# Reshaping a minibinder for an HTH psq-type protein

Let's begin with our starting design, an 82-residue minibinder with two helices. It lies with its first helix along the target, an HTH psq-type domain-containing protein from Massilia, possibly just one domain of it.

Here is the target: MLRNDQKAAIRQGFEMGFSDTRIARGVPDINHMQVYNYRHKLKIPTKDIVNRRYDIWTELIYKGVSISQIAKMYDVTENSIKVLLWKNRNISLVEAKARVLKLREENQQLELGDGIPSLGQLGLQFKPITPEDNTE

And here is the starting binder: DDDDEDEDERKVERLRRFYGELKKLMRILLMIEFEENVERIRRNGGSEEEIRRLWRSIIRRKRELREQVRRQIRELRRRRRR

In silico complex, binder last:
Amino acid sequence: MLRNDQKAAIRQGFEMGFSDTRIARGVPDINHMQVYNYRHKLKIPTKDIVNRRYDIWTELIYKGVSISQIAKMYDVTENSIKVLLWKNRNISLVEAKARVLKLREENQQLELGDGIPSLGQLGLQFKPITPEDNTE
Amino acid sequence: DDDDEDEDERKVERLRRFYGELKKLMRILLMIEFEENVERIRRNGGSEEEIRRLWRSIIRRKRELREQVRRQIRELRRRRRR
């Protein structure tokens, strides 16, 4: 049915707030129903994925990632991002853009170069969605 | 057959792109978290050793993710040997 490599890729997609359909487009040899069934087997409700997605979109926007880029990564329209963040988080993209400019002025003194690798463990701000973090 | 190999390479490319997007997202989110965590640690009187411990654990997880991706690509390519 699902191989262990497919399961691992699917779990990573859940952690990033990807929809079942988006994951199925990226992981070979699976369909969205297999992703759905696996997510339900892990007891991860759709709302947790959606809330994670909105949290990540919010962080990306405040980091200055363009709405176009977010839309491309999540395979959604820019309008969907605007509407969903307004309705569910009271975030105006006009106000967010203005805040990004202000934050960039504050962060110029703390720019971190390539000498600091990606901090996967600093995903401490985002609690894991998947129940299995058992690494042997 | 050439068609089967082209299909396998398309699958590998899809998986590589999927993991590539996940890594980009993780990298950006980690930079945000790092700045906030370092500031919090220093404000609470935490040591530079605590920051270095955070750093080492991050390097370990990045290595594990890279190894996981390599294993998955190898598994995908080896399936056709059956």

Every structure and effect we discuss is a model's prediction, plausible but never measured.

On helix 1, binder K11 forms a salt bridge with target D29. Binder F18, L22 and L25 cover a largely hydrophobic patch that includes the target's M16, F18, M73 and Y74, and binder I28, L29 and I32 reach target L60, I56 and K63. Helix 2 brings binder E75 and R79 near like charges, the target's D5 and R3.

## 1. E21D/L65K/R70L

Applied to this binder, E21D/L65K/R70L is predicted to be beneficial for binding. Binder E21 only grazes target R22 and M73. In a shifted pose, the shorter D21 makes a salt bridge with that arginine and rests against the methionine. Neither of the other new side chains holds a contact, so the bridge is our likeliest explanation. This mutant becomes the running best.

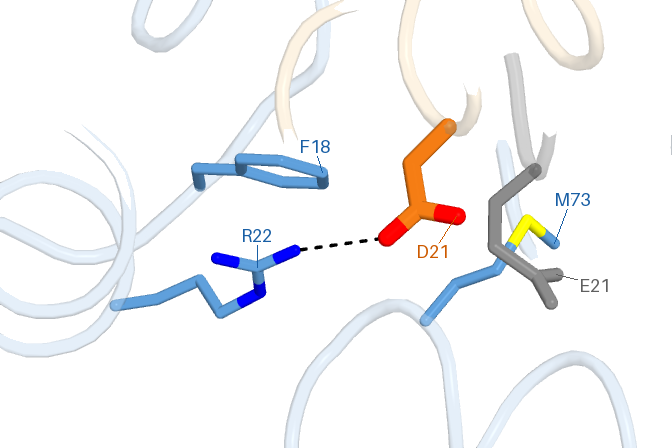
E21D beside target F18, R22 and M73, with the old side chain gray, the new one orange and target residues blue. In every panel, a dashed line is a polar contact in that particular model; the text follows the consensus of the predictions, so the two can differ.

## 2. R14W/F18M/I28L

Predicted binding, given R14W/F18M/I28L, drops sharply. The model can no longer place the binder reliably. Binder F18 normally nestles among target A9, F18, I23, G26 and V27, and a flexible methionine may fill that space less well than a ring, though the other replacements could share the blame. We keep the running best.

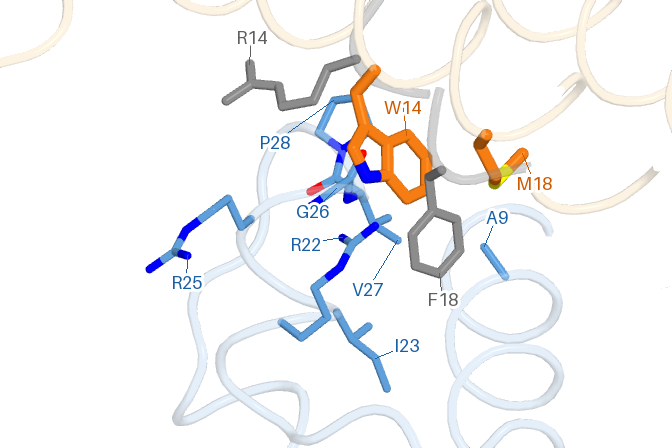
F18M and R14W, laid onto the earlier pose, near target A9, I23, R25, G26 and V27.

## 3. D21S/R56K

Engineered into the running best, D21S/R56K greatly loosens modelled binding. No dependable pose emerges. Binder R56 has no lasting contact to lose, so suspicion falls on serine 21, which lacks the charge to pair with target R22. We discard both.

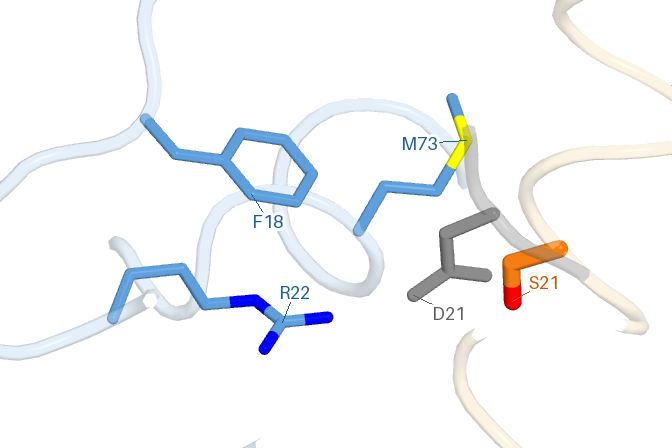
D21S, laid onto the earlier pose, near target F18, R22 and M73.

## 4. Y19H/E35T

Y19H/E35T leaves us with a stronger predicted binder. Binder H19 touches target A9 just as tyrosine does, while T35 gives up a salt bridge with target K63. Those contacts don't explain the gain. Perhaps the shifted pose does, since binder R14, K24 and W55 now meet target P28, M73 and F126, respectively. We carry both forward.

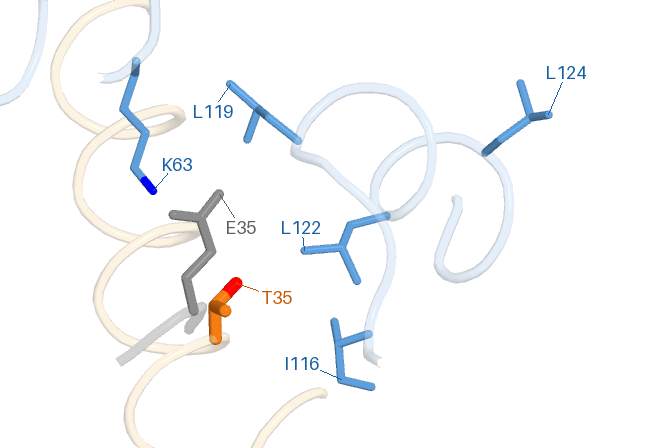
E35T near target K63, I116, L119 and L122.

## 5. D21G/I32L/K62R/E75T

D21G/I32L/K62R/E75T is predicted to be highly detrimental to binding. The binder's placement becomes uncertain. Glycine 21 removes the partner of target R22 and may destabilize the helix, while leucine 32 changes the shape presented to target E59 and K63. We can't separate the causes, and we keep none of the replacements.

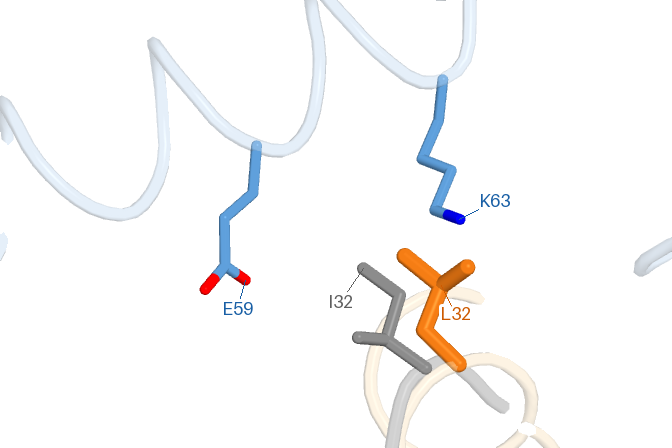
I32L, laid onto the earlier pose, near target E59 and K63.

## 6. H19F/L25I/I28N

With H19F/L25I/I28N, computed binding drops. Binder I25 and N28 keep their predecessors' partners, and F19 adds target Q12. But the pose moves, and binder Q68 loses its hydrogen bond to that glutamine, while binder R14 and Q72 leave target P28 and D5. Those losses may account for the result, and the running best stands.

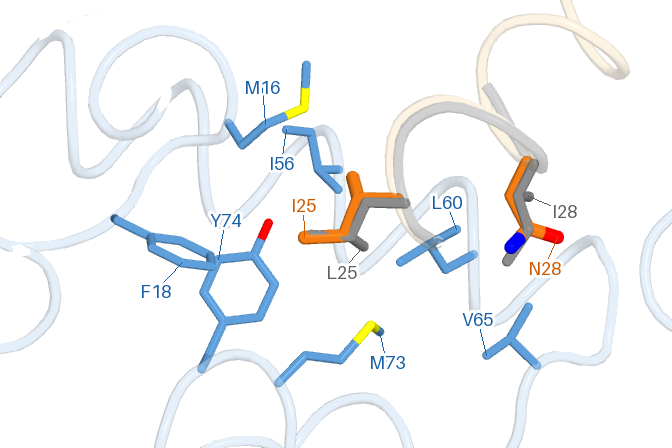
L25I and I28N near target M16, F18, L60, M73 and Y74.

## 7. R16Y/L22A/L25F/R42H

In the running best, R16Y/L22A/L25F/R42H is expected to loosen binding severely. The model finds no convincing arrangement. Binder L22 and L25 both lean on target M16 and F18, so alanine may leave a hollow where phenylalanine crowds the space next door. The two arginines hardly touch the target. We set this mutant aside.

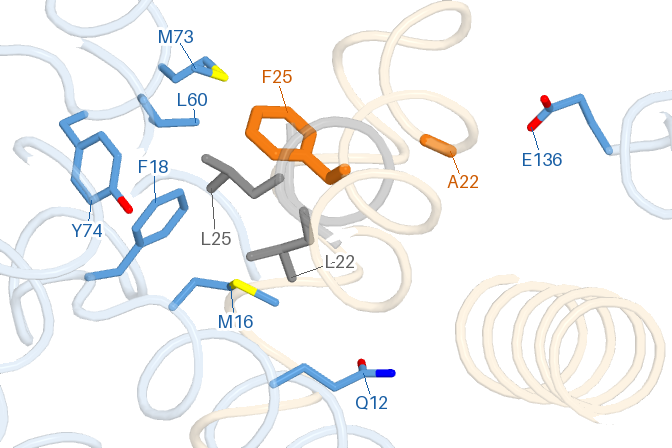
L25F and L22A, laid onto the earlier pose, near target Q12, M16, F18, M73 and Y74.

## 8. K24F/L25I/T35E/R79A

K24F/L25I/T35E/R79A makes for a stronger binder in the model. Where binder K24 reaches only target M73, the phenylalanine also covers V65 and Q69. Binder I25 holds the same patch as leucine, and E35 restores the bridge to target K63. Binder A79 still touches target R3, now without a competing positive charge. The pose shifts too, pairing binder R80 with target D29. Any of these could help, and all four replacements go forward.

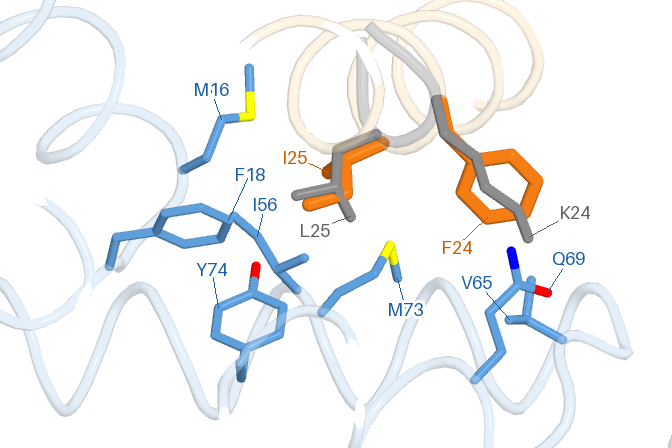
L25I and K24F near target M16, F18, V65, Q69, M73 and Y74.

## 9. L22M/E75D

Applied to this binder, L22M/E75D is predicted to be about neutral. Binder M22 loses target G13 but keeps Q12, M16 and F18, so another sizeable hydrophobe seems acceptable. Binder D75, like glutamate, puts a negative charge beside target D5. We stay with the running best.

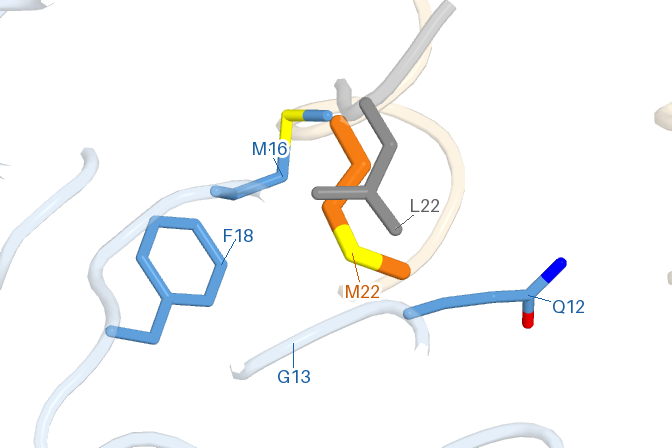
L22M near target Q12, G13, M16 and F18.

## 10. I25V/K62I

Modelled binding, given I25V/K62I, falls steeply. The binder no longer settles in a trustworthy pose. Binder K62 has no regular partner, which points us toward position 25. Valine is just one carbon smaller, yet it may fall short of spanning target M16, F18, M73 and Y74. Neither replacement stays.

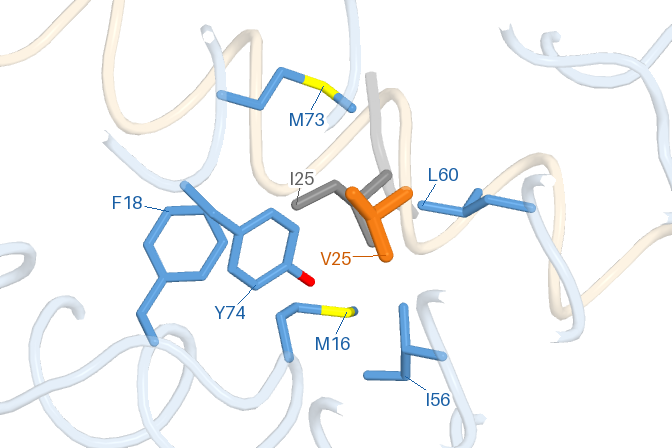
I25V near target M16, F18, M73 and Y74.

## 11. L15A/R42L/L76P

Engineered into the running best, L15A/R42L/L76P greatly loosens predicted binding. Binder L15 and L76 both rest on target P28. Alanine keeps its contact, but proline, which disrupts helices, does not. As the pose moves, binder K11 stops nestling against target P28 and D29. Position 42 makes no firm contact either way, so the damage probably centers on this target loop. We drop the mutant.

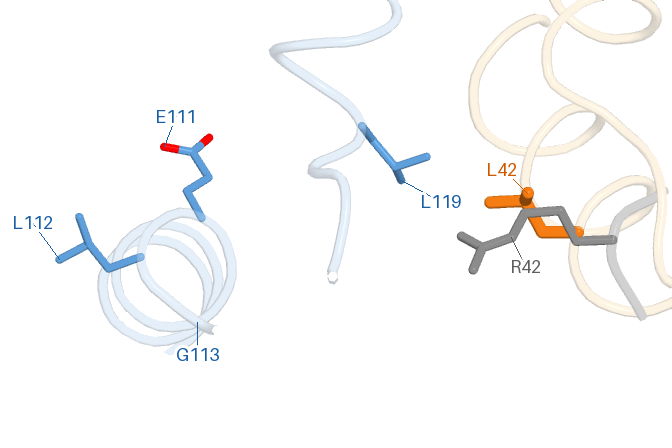
R42L near target E111, L112, G113 and L119.

## 12. R27Y/I28N/I59L

R27Y/I28N/I59L leaves the design a stronger predicted binder. The contacts say little about why. Binder Y27 and L59 have no stable partners, and N28 keeps target L60 but loses K63. Binder I25 gains target I56, while binder K65 loses a bridge to target E15. This is our new running best.

Notice that it carries both L25I and I28N from mutant 6. That casts suspicion on H19F there, although the surrounding sequence differs.

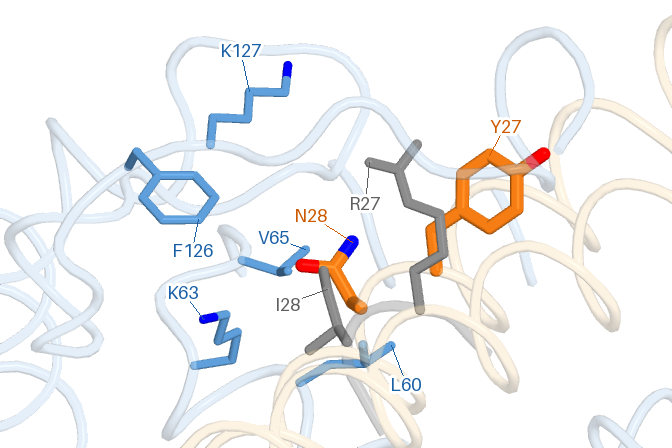
I28N and R27Y near target L60, K63, V65 and F126.

## 13. D21F/E35A/L59F/R63Y

D21F/E35A/L59F/R63Y is computed to be very detrimental to binding. The pose is left unresolved. Binder F21 and A35 cannot form the salt bridges to target R22 and K63. Since mutant 4 manages without the latter, position 21 looks the likelier culprit, though the new aromatics on helix 2 may matter too. The running best is unchanged.

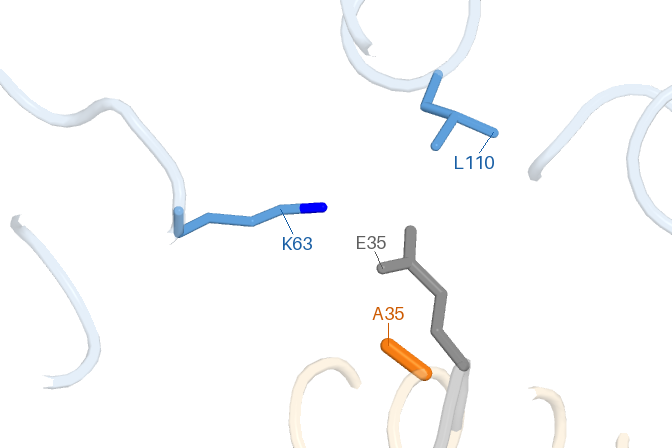
E35A, laid onto the earlier pose, near target K63 and L110.

## 14. E67R/R80S

Expected binding, given E67R/R80S, stays about level. Binder position 67 is free of steady contacts with either charge, and R80 by now only brushes target D29, so serine seems to give up little. We don't adopt the pair.

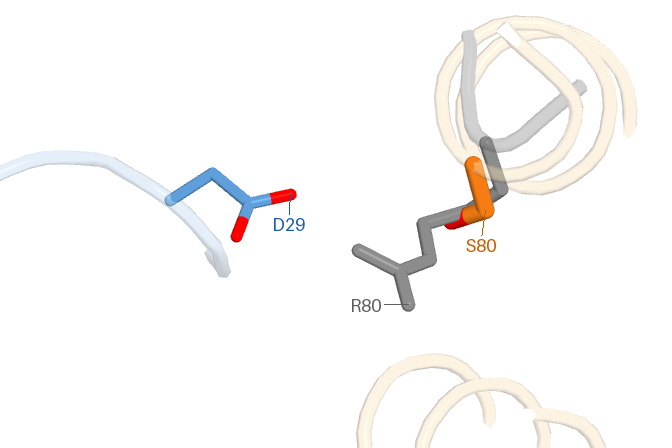
R80S near target D29.

## 15. M26S/E36R/Q68E

In the running best, M26S/E36R/Q68E roughly preserves modelled binding. Binder R36 gains a salt bridge with target E59, and binder S26 and L29 settle against target M16. Meanwhile, binder position 68 loses its hydrogen bond to target Q12, and binder I25 leaves target I56. Gains and losses may cancel, and we keep what we have.

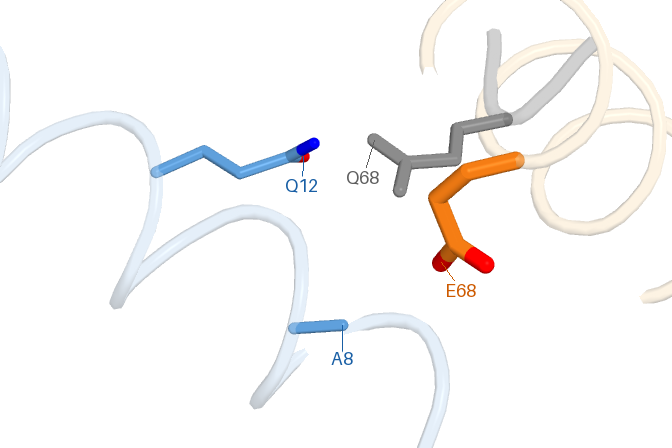
Q68E near target A8 and Q12.

## 16. I25M/I51S/L59I

I25M/I51S/L59I leaves a far weaker predicted binder. The model cannot commit to a pose. Binder positions 51 and 59 have no firm hold on the target, so we look again at 25, where unbranched methionine may fit the hydrophobic patch poorly. Serine 51 could also disturb the binder's own fold. Nothing carries forward.

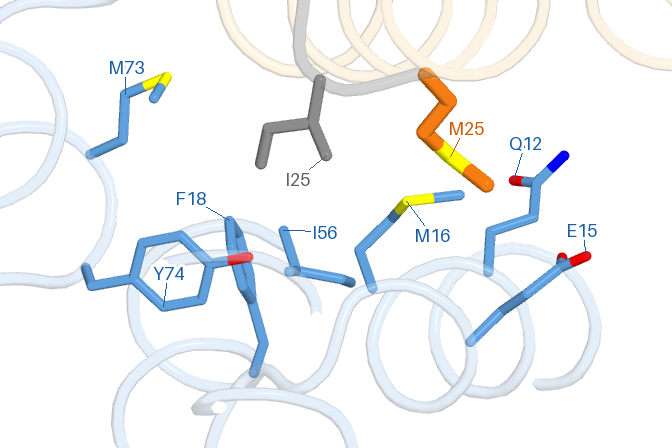
I25M, laid onto the earlier pose, near target M16, F18, I56, M73 and Y74.

## 17. I32L/W55K

Applied to this binder, I32L/W55K is predicted to be detrimental. Binder L32 still meets target E59 and K63, and position 55 has no steady partner before or after. The pose shifts and binder I25 loses target I56, but the contacts don't tell us which replacement is responsible. We keep neither.

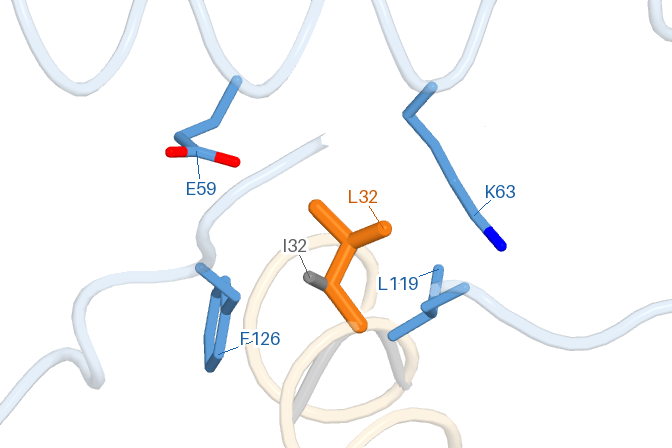
I32L, with the old binder laid onto the new pose, near target E59, K63, L119 and F126.

## What the target asks of a binder

Our best design is mutant 12, predicted to bind far better than the start and with a confidently modelled interface. It carries Y19H/E21D/K24F/L25I/R27Y/I28N/I59L/L65K/R70L/R79A.

Here is its sequence: DDDDEDEDERKVERLRRFHGDLKFIMYNLLMIEFEENVERIRRNGGSEEEIRRLWRSILRRKREKREQVLRQIRELRRARRR

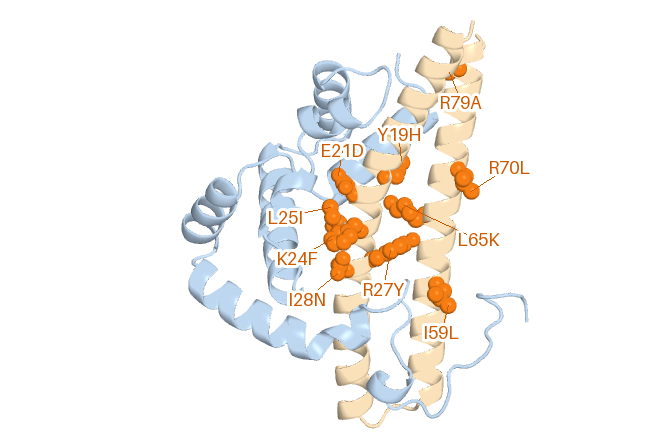
The final complex, with the target pale blue, the binder pale orange and side chains that differ from the start as orange spheres.

Because the replacements come in groups, our lessons are inferences. The predictions favor a hydrophobic face on helix 1, centered on target M16, F18 and M73. That means phenylalanine at binder positions 18 and 24, leucine or methionine at 22, and isoleucine or leucine at 25. Farther along, they favor keeping binder I32 against target E59 and K63.

Around that face, they favor complementary charges: binder K11 for target D29, binder D21 for target R22 and, less critically, binder E35 for target K63. Binder L15 and L76 flank target P28, while binder Q68 and Q72 hydrogen-bond to target Q12.

What should we avoid? Every mutant that strips the acid from binder position 21, shrinks 22 to alanine, or puts valine, methionine or phenylalanine at 25 fares far worse in the model, as does the one with proline in helix 2. The predictions favor preserving the close fit at the center and the salt bridge beside it.